User: The target is tRNA 2-selenouridine synthase from Gammaproteobacteria.

Target sequence: MQERHTEQDYRALLIADTPIIDVRAPIEFEQGAMPAAINLPLMNNDERAAVGTCYKQQGSDAALALGHKLVAGEIRQQRMDAWRAACLQNPQGILCCARGGQRSHIVQRWLHEAGIDYPLVDGGYKALRQTAIQATIELAQKPIVLIGGCTGSGKRC

Starting binder sequence: EIYSESELRERGVLAIFRKYFASGLSSSIRRERLEKVYKFLKSLFGDEVRLENNVIYLGDKPLIEVR

Predicted complex (target, then binder):
């Protein structure tokens, strides 16, 4: 199957609070993630570190080969089962990695091979992050006070 | 006061903030969502973002208050 839907209307994603399957490594997710996101990584922290070390020591081809070796067989199937379940529970959701790069495309392709067509964020987390910064700055410039809870601006009964 | 979704949309409020004002959510779910939004905004703006008494601030300006 050729390219499935990629989304570039980042503002619309944030306005809709679109469910996000974030396939970045857990350490990346902990440094910053969309509130609607769940982390189902393609590579865990150890695997990402091993691939990164391999890249530095042996170059990109060796790193790619190691990545395919690490995320294969039963490990790939277990992660595939988790992605599939999350996609089915969130039919309006979207895949996301750091910059809409190889990791989200790999997961999208594997899901497509399993019969699930699921979109991805074209510019990844970085594009969503940049859009959220701009939108929050705009919100802060408006005289909006959101009131809630028993301890808000109201009096107790 | 609970604002309607259309009123919040007209004010440019992000949808993730609007959903925290929906009735029917338990207090634990609202707190969990507020903490996730706080962590996200903190990652964007650093120390300019604070969470105090279920209110997220950017500098001196309250952005989000959870009921």
């Amino acid at each position: 199957m050729q390219e499935r839907h990629t989304e570039q209307d980042y503002r619309a994603l944030l306005i809709a609070d679109t469910p996000i399957i974030d396939v970045r490594a857990p350490i990346e997710f902990e440094q910053g993630a969309m509130p609607a996101a769940i982390n189902l990584p393609l590579m865990n922290n150890d695997e990402r570190a091993a691939v990164g070390t391999c890249y530095k020591q042996q170059g990109s081809d060796a790193a790619l080969a190691l990545g395919h070796k690490l995320v294969a067989g039963e490990i790939r199937q277990q992660r595939m089962d988790a992605w599939r379940a999350a996609c089915l529970q969130n039919p309006q959701g979207i895949l996301c990695c750091a910059r809409g790069g190889q990791r989200s495309h790999i997961v999208q392709r594997w899901l497509h091979e399993a019969g699930i067509d699921y979109p991805l964020v074209d510019g990844g987390y970085k594009a969503l992050r940049q859009t959220a910064i701009q939108a929050t700055i705009e919100l802060a410039q408006k005289p909006i006070v959101l009131i809630g809870g028993c301890t808000g601006s109201g009096k107790r009964c | 006061e609970i604002y309607s979704e259309s009123e919040l949309r007209e004010r440019g409020v992000l949808a993730i903030f609007r959903k925290y004002f929906a009735s029917g959510l338990s207090s634990s779910i609202r707190r969990e969502r507020l903490e996730k939004v706080y962590k996200f905004l903190k990652s964007l703006f650093g120390d300019e973002v604070r969470l105090e008494n279920n209110v997220i601030y950017l500098g001196d300006k309250p952005l989000i208050e959870v009921r």

All structures and outcomes here are computed predictions, with no binding measurements behind them. What does R11L+F40V do to the binder?

Model: Predicted binding is far weaker. In the starting design, R11 in the first helix only grazes target L139 and K142, while F40 in the third helix nestles against target A33, M34, P35 and A132. The candidate has no reliable bound arrangement. Losing a large ring from that nonpolar patch is a plausible cause, but this pair cannot separate the two substitutions. The starting design remains the parent, the one on which further substitutions are made.

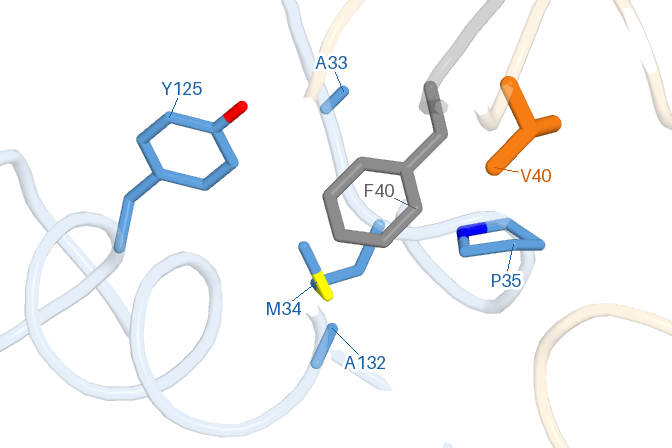
F40V is shown with the old side chain gray, the new one orange, and target A33, M34, P35, Y125 and A132 blue. Only one of the repeated predictions is pictured each time, with dashes for its possible hydrogen bonds; a bond that most other predictions lack is treated as absent in the text.

User: What about F45Y?

Model: Predicted affinity is about the same, so the parent stays. Binder F45, in the third helix, lies against target I133, T136 and I137. Tyrosine adds a hydroxyl and keeps only T136. The binder shifts, losing some contacts and gaining others, including its I16 with target A132 and its Y20 with target A36, which may offset the losses.

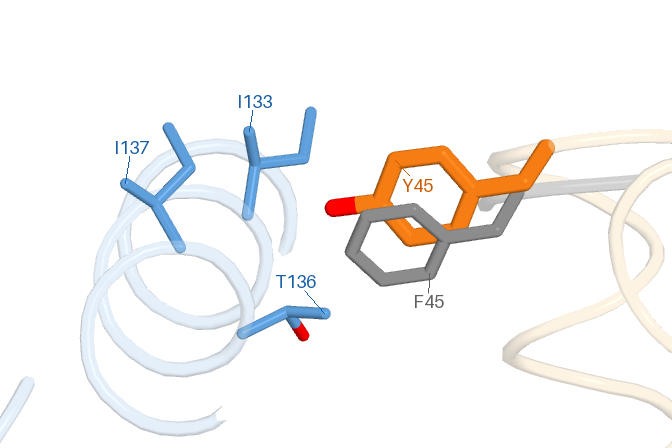
F45Y is shown beside target I133, T136 and I137.

User: How does V13S fare?

Model: It is predicted to boost binding and becomes the parent. Binder V13, in the first helix, barely reaches target L139, and the smaller, polar serine only brushes A135 and L139. The gains lie elsewhere: binder I16 meets target A132, and binder Y20 meets target A36. Removing the branched valine may let these neighbors settle closer.

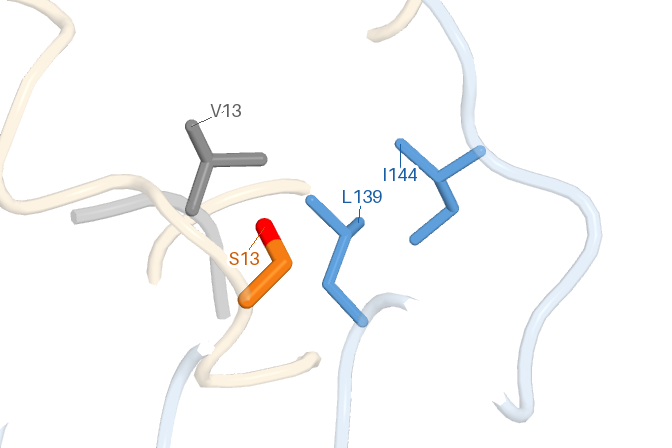
V13S appears with target L139 and I144.

User: And E1K+L41F?

Model: This candidate comes out behind in the prediction and is dropped. Binder position 1 skims target V145 and L146 with either charge, and position 41, in the third helix, rests on target T136 with either side chain. However, the binder shifts, losing its I16 contact with target A132 and the backbone hydrogen bond from its E65 to target V145. The bulkier ring could be responsible, though neither substitution is isolated.

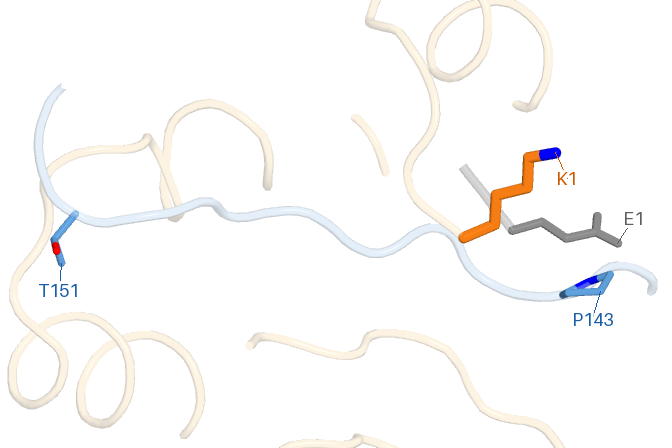
E1K is drawn with target P143 and T151.

User: What happens with L8M+F45L?

Model: Predicted affinity is lower, and the parent stands. Binder L8, in the first helix, has no consistent partner, and methionine just reaches target I144. Leucine at binder position 45 keeps target I133 and T136 but loses I137. The binder also moves, and its E65 loses the backbone bond to target V145. Either substitution could contribute.

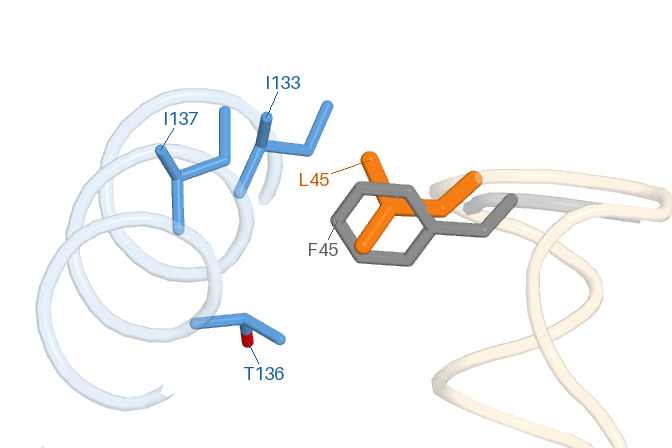
F45L is shown against target I133, T136 and I137.

User: What does E1Q do?

Model: Predicted binding is essentially unchanged, so it is not kept. The binder's terminal glutamate lightly touches target P143, V145 and L146, whereas neutral glutamine makes no lasting contact. The negative charge seems to contribute little.

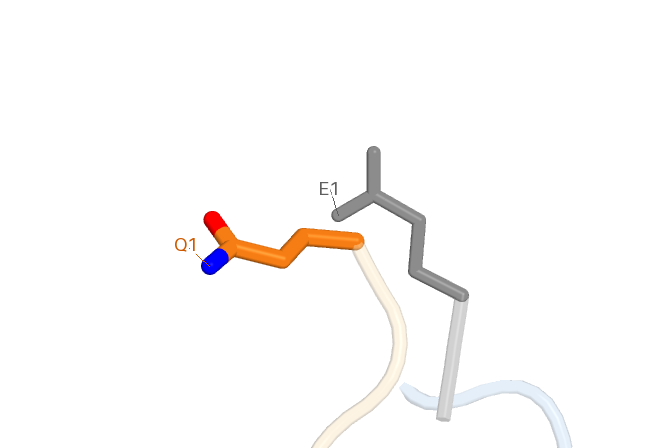
E1Q is shown with the old binder overlaid on the new pose and no target residue near enough to draw.

User: How about F40V alone?

Model: It is predicted to diminish binding sharply and is discarded. In the parent, F40 spans target A33, M34 and P35 in a loop and Y125 and A132 on the helical side. With valine, the binder cannot be placed with confidence. A short, branched side chain probably cannot bridge those surfaces, and this substitution is enough for a large loss without R11L.

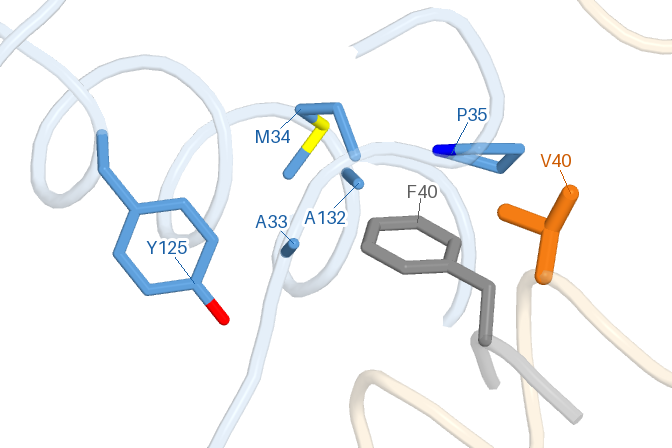
F40V appears among target A33, M34, P35, Y125 and A132.

User: What is the result for K36M+L44V?

Model: The pair is computed to be highly unfavorable, leaving the parent in place. Both sit in the binder's third helix, where K36 grazes target P35 and L44 presses against target R129, A132 and I133. No dependable complex emerges. Shortening L44 may remove useful hydrophobic packing, but a role for K36M cannot be excluded.

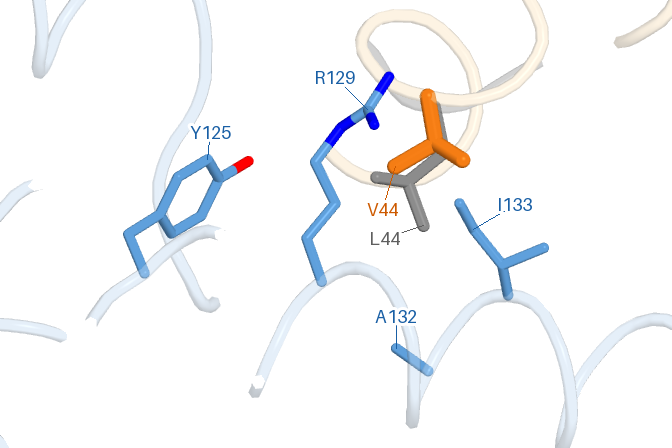
L44V is drawn with target Y125, R129, A132 and I133.

User: And F17Y?

Model: It comes out level in the prediction and is not adopted. Binder F17, in a loop, leans on target P35. Tyrosine instead hydrogen-bonds to target T136 and contacts L139 and I144. As the binder shifts, its L14 takes over from its I16 against target L14 and A132. This looks like an exchange of comparable contacts.

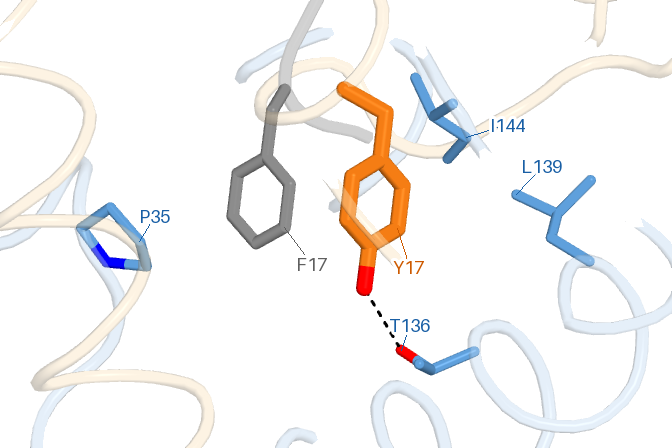
F17Y is shown with target P35, T136, L139 and I144.

User: What is the effect of I2E?

Model: It is computed to be roughly neutral, so the parent is unchanged. Binder I2, in the N-terminal loop, sits against target L146 and G154, while the charged glutamate settles on no target residue. Binder E65 also loses its backbone hydrogen bond to target V145. The contacts do not explain why these losses cost so little.

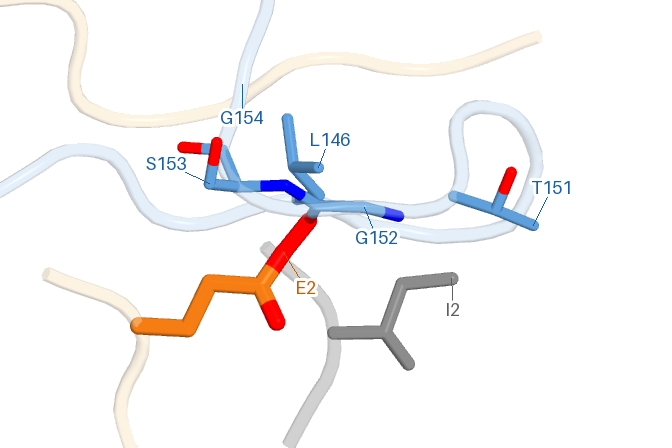
I2E is shown with target L146, T151, G152, S153 and G154, the old binder overlaid on the new pose.

User: What about S13D?

Model: Predicted affinity hardly moves, so serine stays. Where serine brushes target A135 and L139, aspartate forms salt bridges with target R11 and K142, but also sits near the negative target E138. That repulsion, along with the cost of stripping water from charged groups, may cancel the attraction.

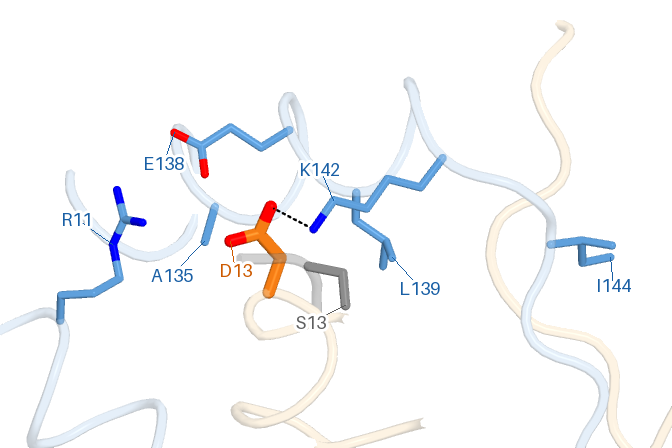
S13D appears with nearby target residues including R11, E138 and K142.

User: How does F45Y fare now that the parent carries V13S?

Model: Here predicted binding is weaker, and phenylalanine is retained. Tyrosine keeps target T136 and hydrogen-bonds to the backbone of target I133, but gives up packing against I133 and I137. Binder L44 also loses target A132. This parent already has the binder I16 and Y20 contacts that F45Y gained earlier, perhaps leaving less to compensate.

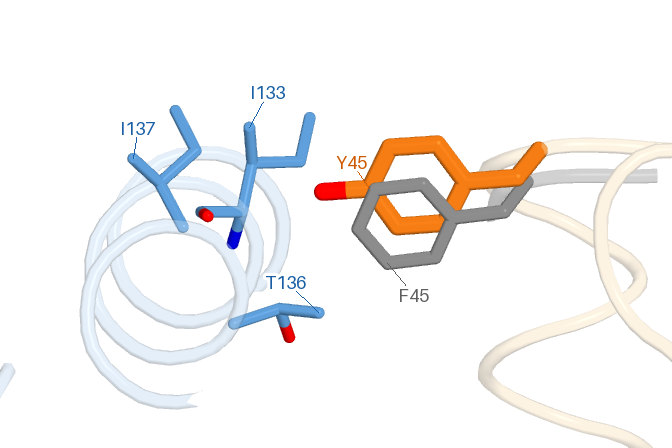
F45Y is drawn next to target I133, T136 and I137.

User: What does L14Y+F17I do?

Model: It is predicted to diminish binding and is set aside. Binder L14, in the first helix, rests on target L139, while tyrosine finds no stable partner. Binder position 17 switches from target P35 to I147. The shifted binder gains a salt bridge from its R33 to target D17, but loses packing at its I2, I16 and Y20. Those losses may outweigh the gain, and neither substitution can be singled out.

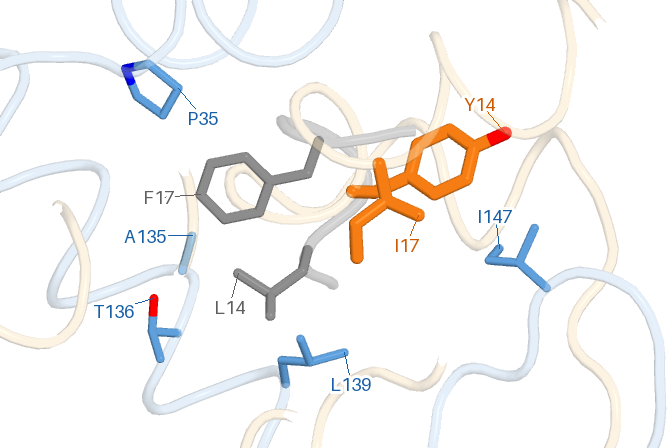
L14Y+F17I is shown with target P35, A135, T136, L139 and I147.

User: And R11N+F40M?

Model: This candidate comes out far behind in the prediction, so the parent holds. Binder R11 has a backbone hydrogen bond with target K142, which asparagine only grazes. Methionine at binder position 40 keeps target M34, P35 and A132 but loses A33 and Y125. Binder Y20 gains hydrogen bonds, while packing is lost at binder I16, Y20 and V37. A flexible chain may replace the broad ring poorly, consistent with F40V, although R11N could share the blame.

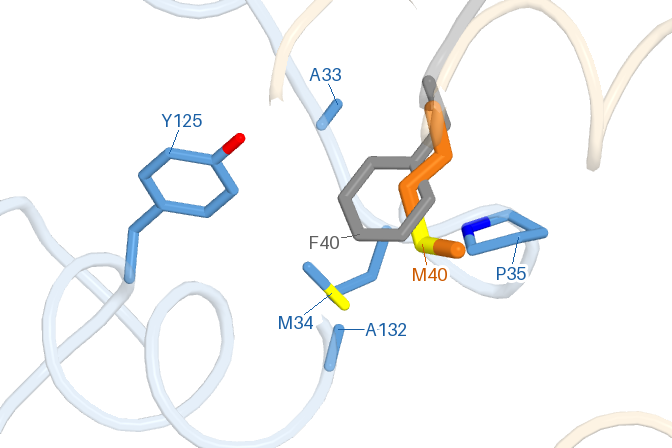
F40M is drawn among target A33, M34, P35, Y125 and A132.

User: What happens with F45L alone?

Model: Predicted affinity is lower, and it is not kept. Of target I133, T136 and I137, leucine holds only T136, and binder I2 loses target L146. Together with the tyrosine candidates, this suggests that the isoleucine-rich surface is best matched by a large, wholly nonpolar ring.

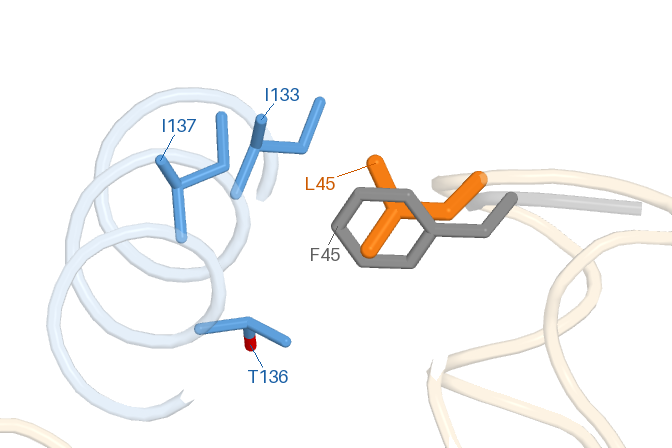
F45L appears beside target I133, T136 and I137.

User: How about S4I+L25K?

Model: The pair comes out ahead in the prediction and becomes the parent. Both positions lie in binder loops, and neither has a persistent target contact before or after. Elsewhere, binder I2 loses target L146 and binder K61 loses target A140. The contacts do not explain the gain, and neither substitution can be credited alone.

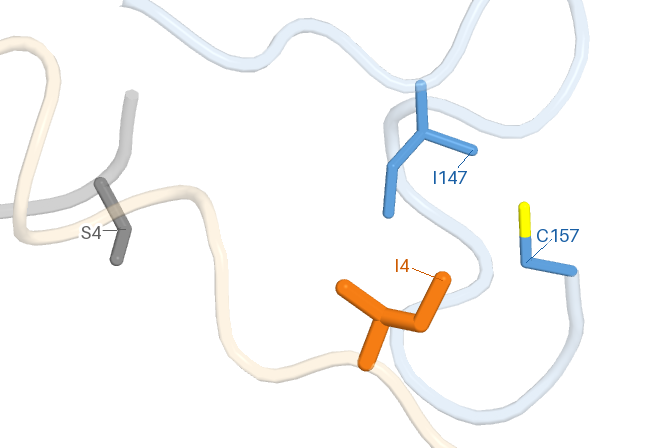
S4I is shown with target I147 and C157, the old binder overlaid on the new pose.

User: What does F21I do?

Model: Predicted binding is stronger, making this the new parent. Binder F21, in the second helix, has no regular partner, whereas isoleucine packs against I147 on a target strand. Binder R18 also reaches target I147, binder L8 meets target P143, and binder F17 gains a backbone hydrogen bond with target L14, though binder Y20 loses target D17. The more compact hydrophobic side chain may let the binder seat more closely.

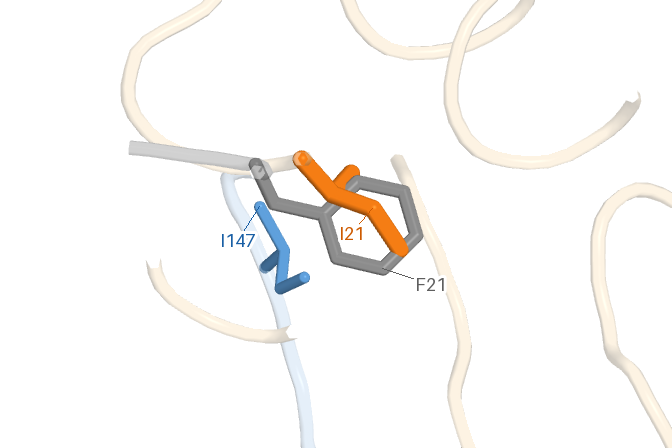
F21I is shown with target I147, the old binder overlaid on the new pose.

User: And E65L?

Model: It is computed to be unfavorable, so glutamate stays. Binder E65, in the third strand, makes backbone hydrogen bonds with target V145 and I147 and lies against I144 and L146. Leucine preserves the backbone pairing but loses that packing. Binder K36 also loses target P35, and binder L44 loses target A132. Hydrophobic neighbors evidently do not guarantee that a more hydrophobic side chain will fit.

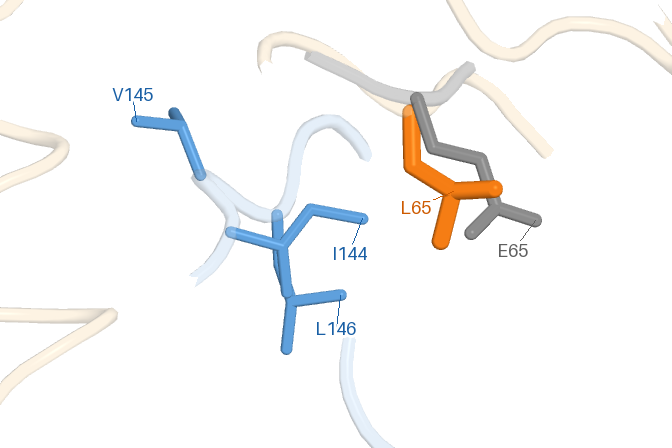
E65L is drawn beside target I144, V145 and L146.

User: Which design is best overall, and what does this target want from a binder?

Model: The best carries S4I+V13S+F21I+L25K. Its predicted binding is far stronger than that of the starting design, and its interface is modelled with confidence.

Final binder sequence: EIYIESELRERGSLAIFRKYIASGKSSSIRRERLEKVYKFLKSLFGDEVRLENNVIYLGDKPLIEVR

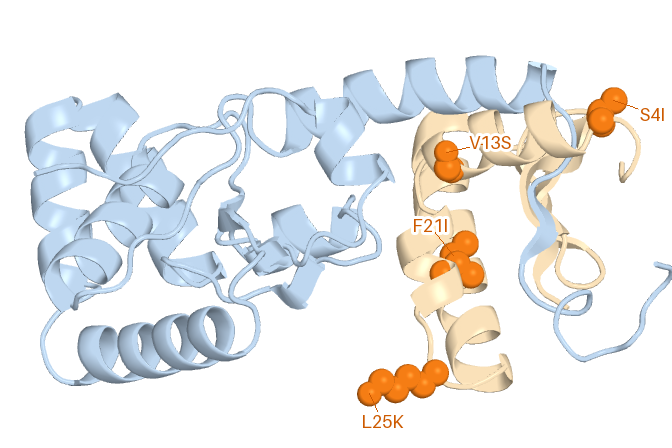
The final complex is shown with the target pale blue, the binder pale orange, and side chains that differ from the start as orange spheres.

The predictions favor a hydrophobic face on the binder's third helix: phenylalanine at 40 bridging target A33, M34, P35, Y125 and A132, and phenylalanine at 45 covering target I133, T136 and I137. Binder L41 and L44 complete that face, although they are changed only in paired substitutions. The binder's third strand pairs its backbone with target V145 and I147, with glutamate preferred to leucine at binder position 65. Isoleucine at binder position 21 adds packing on target I147, and position 13 does better with a small polar residue than with valine.

The predictions argue against shrinking binder F40 or F45, or adding a hydroxyl to F45. New hydrogen bonds and salt bridges bring no predicted gain here when they displace nonpolar packing or put like charges together.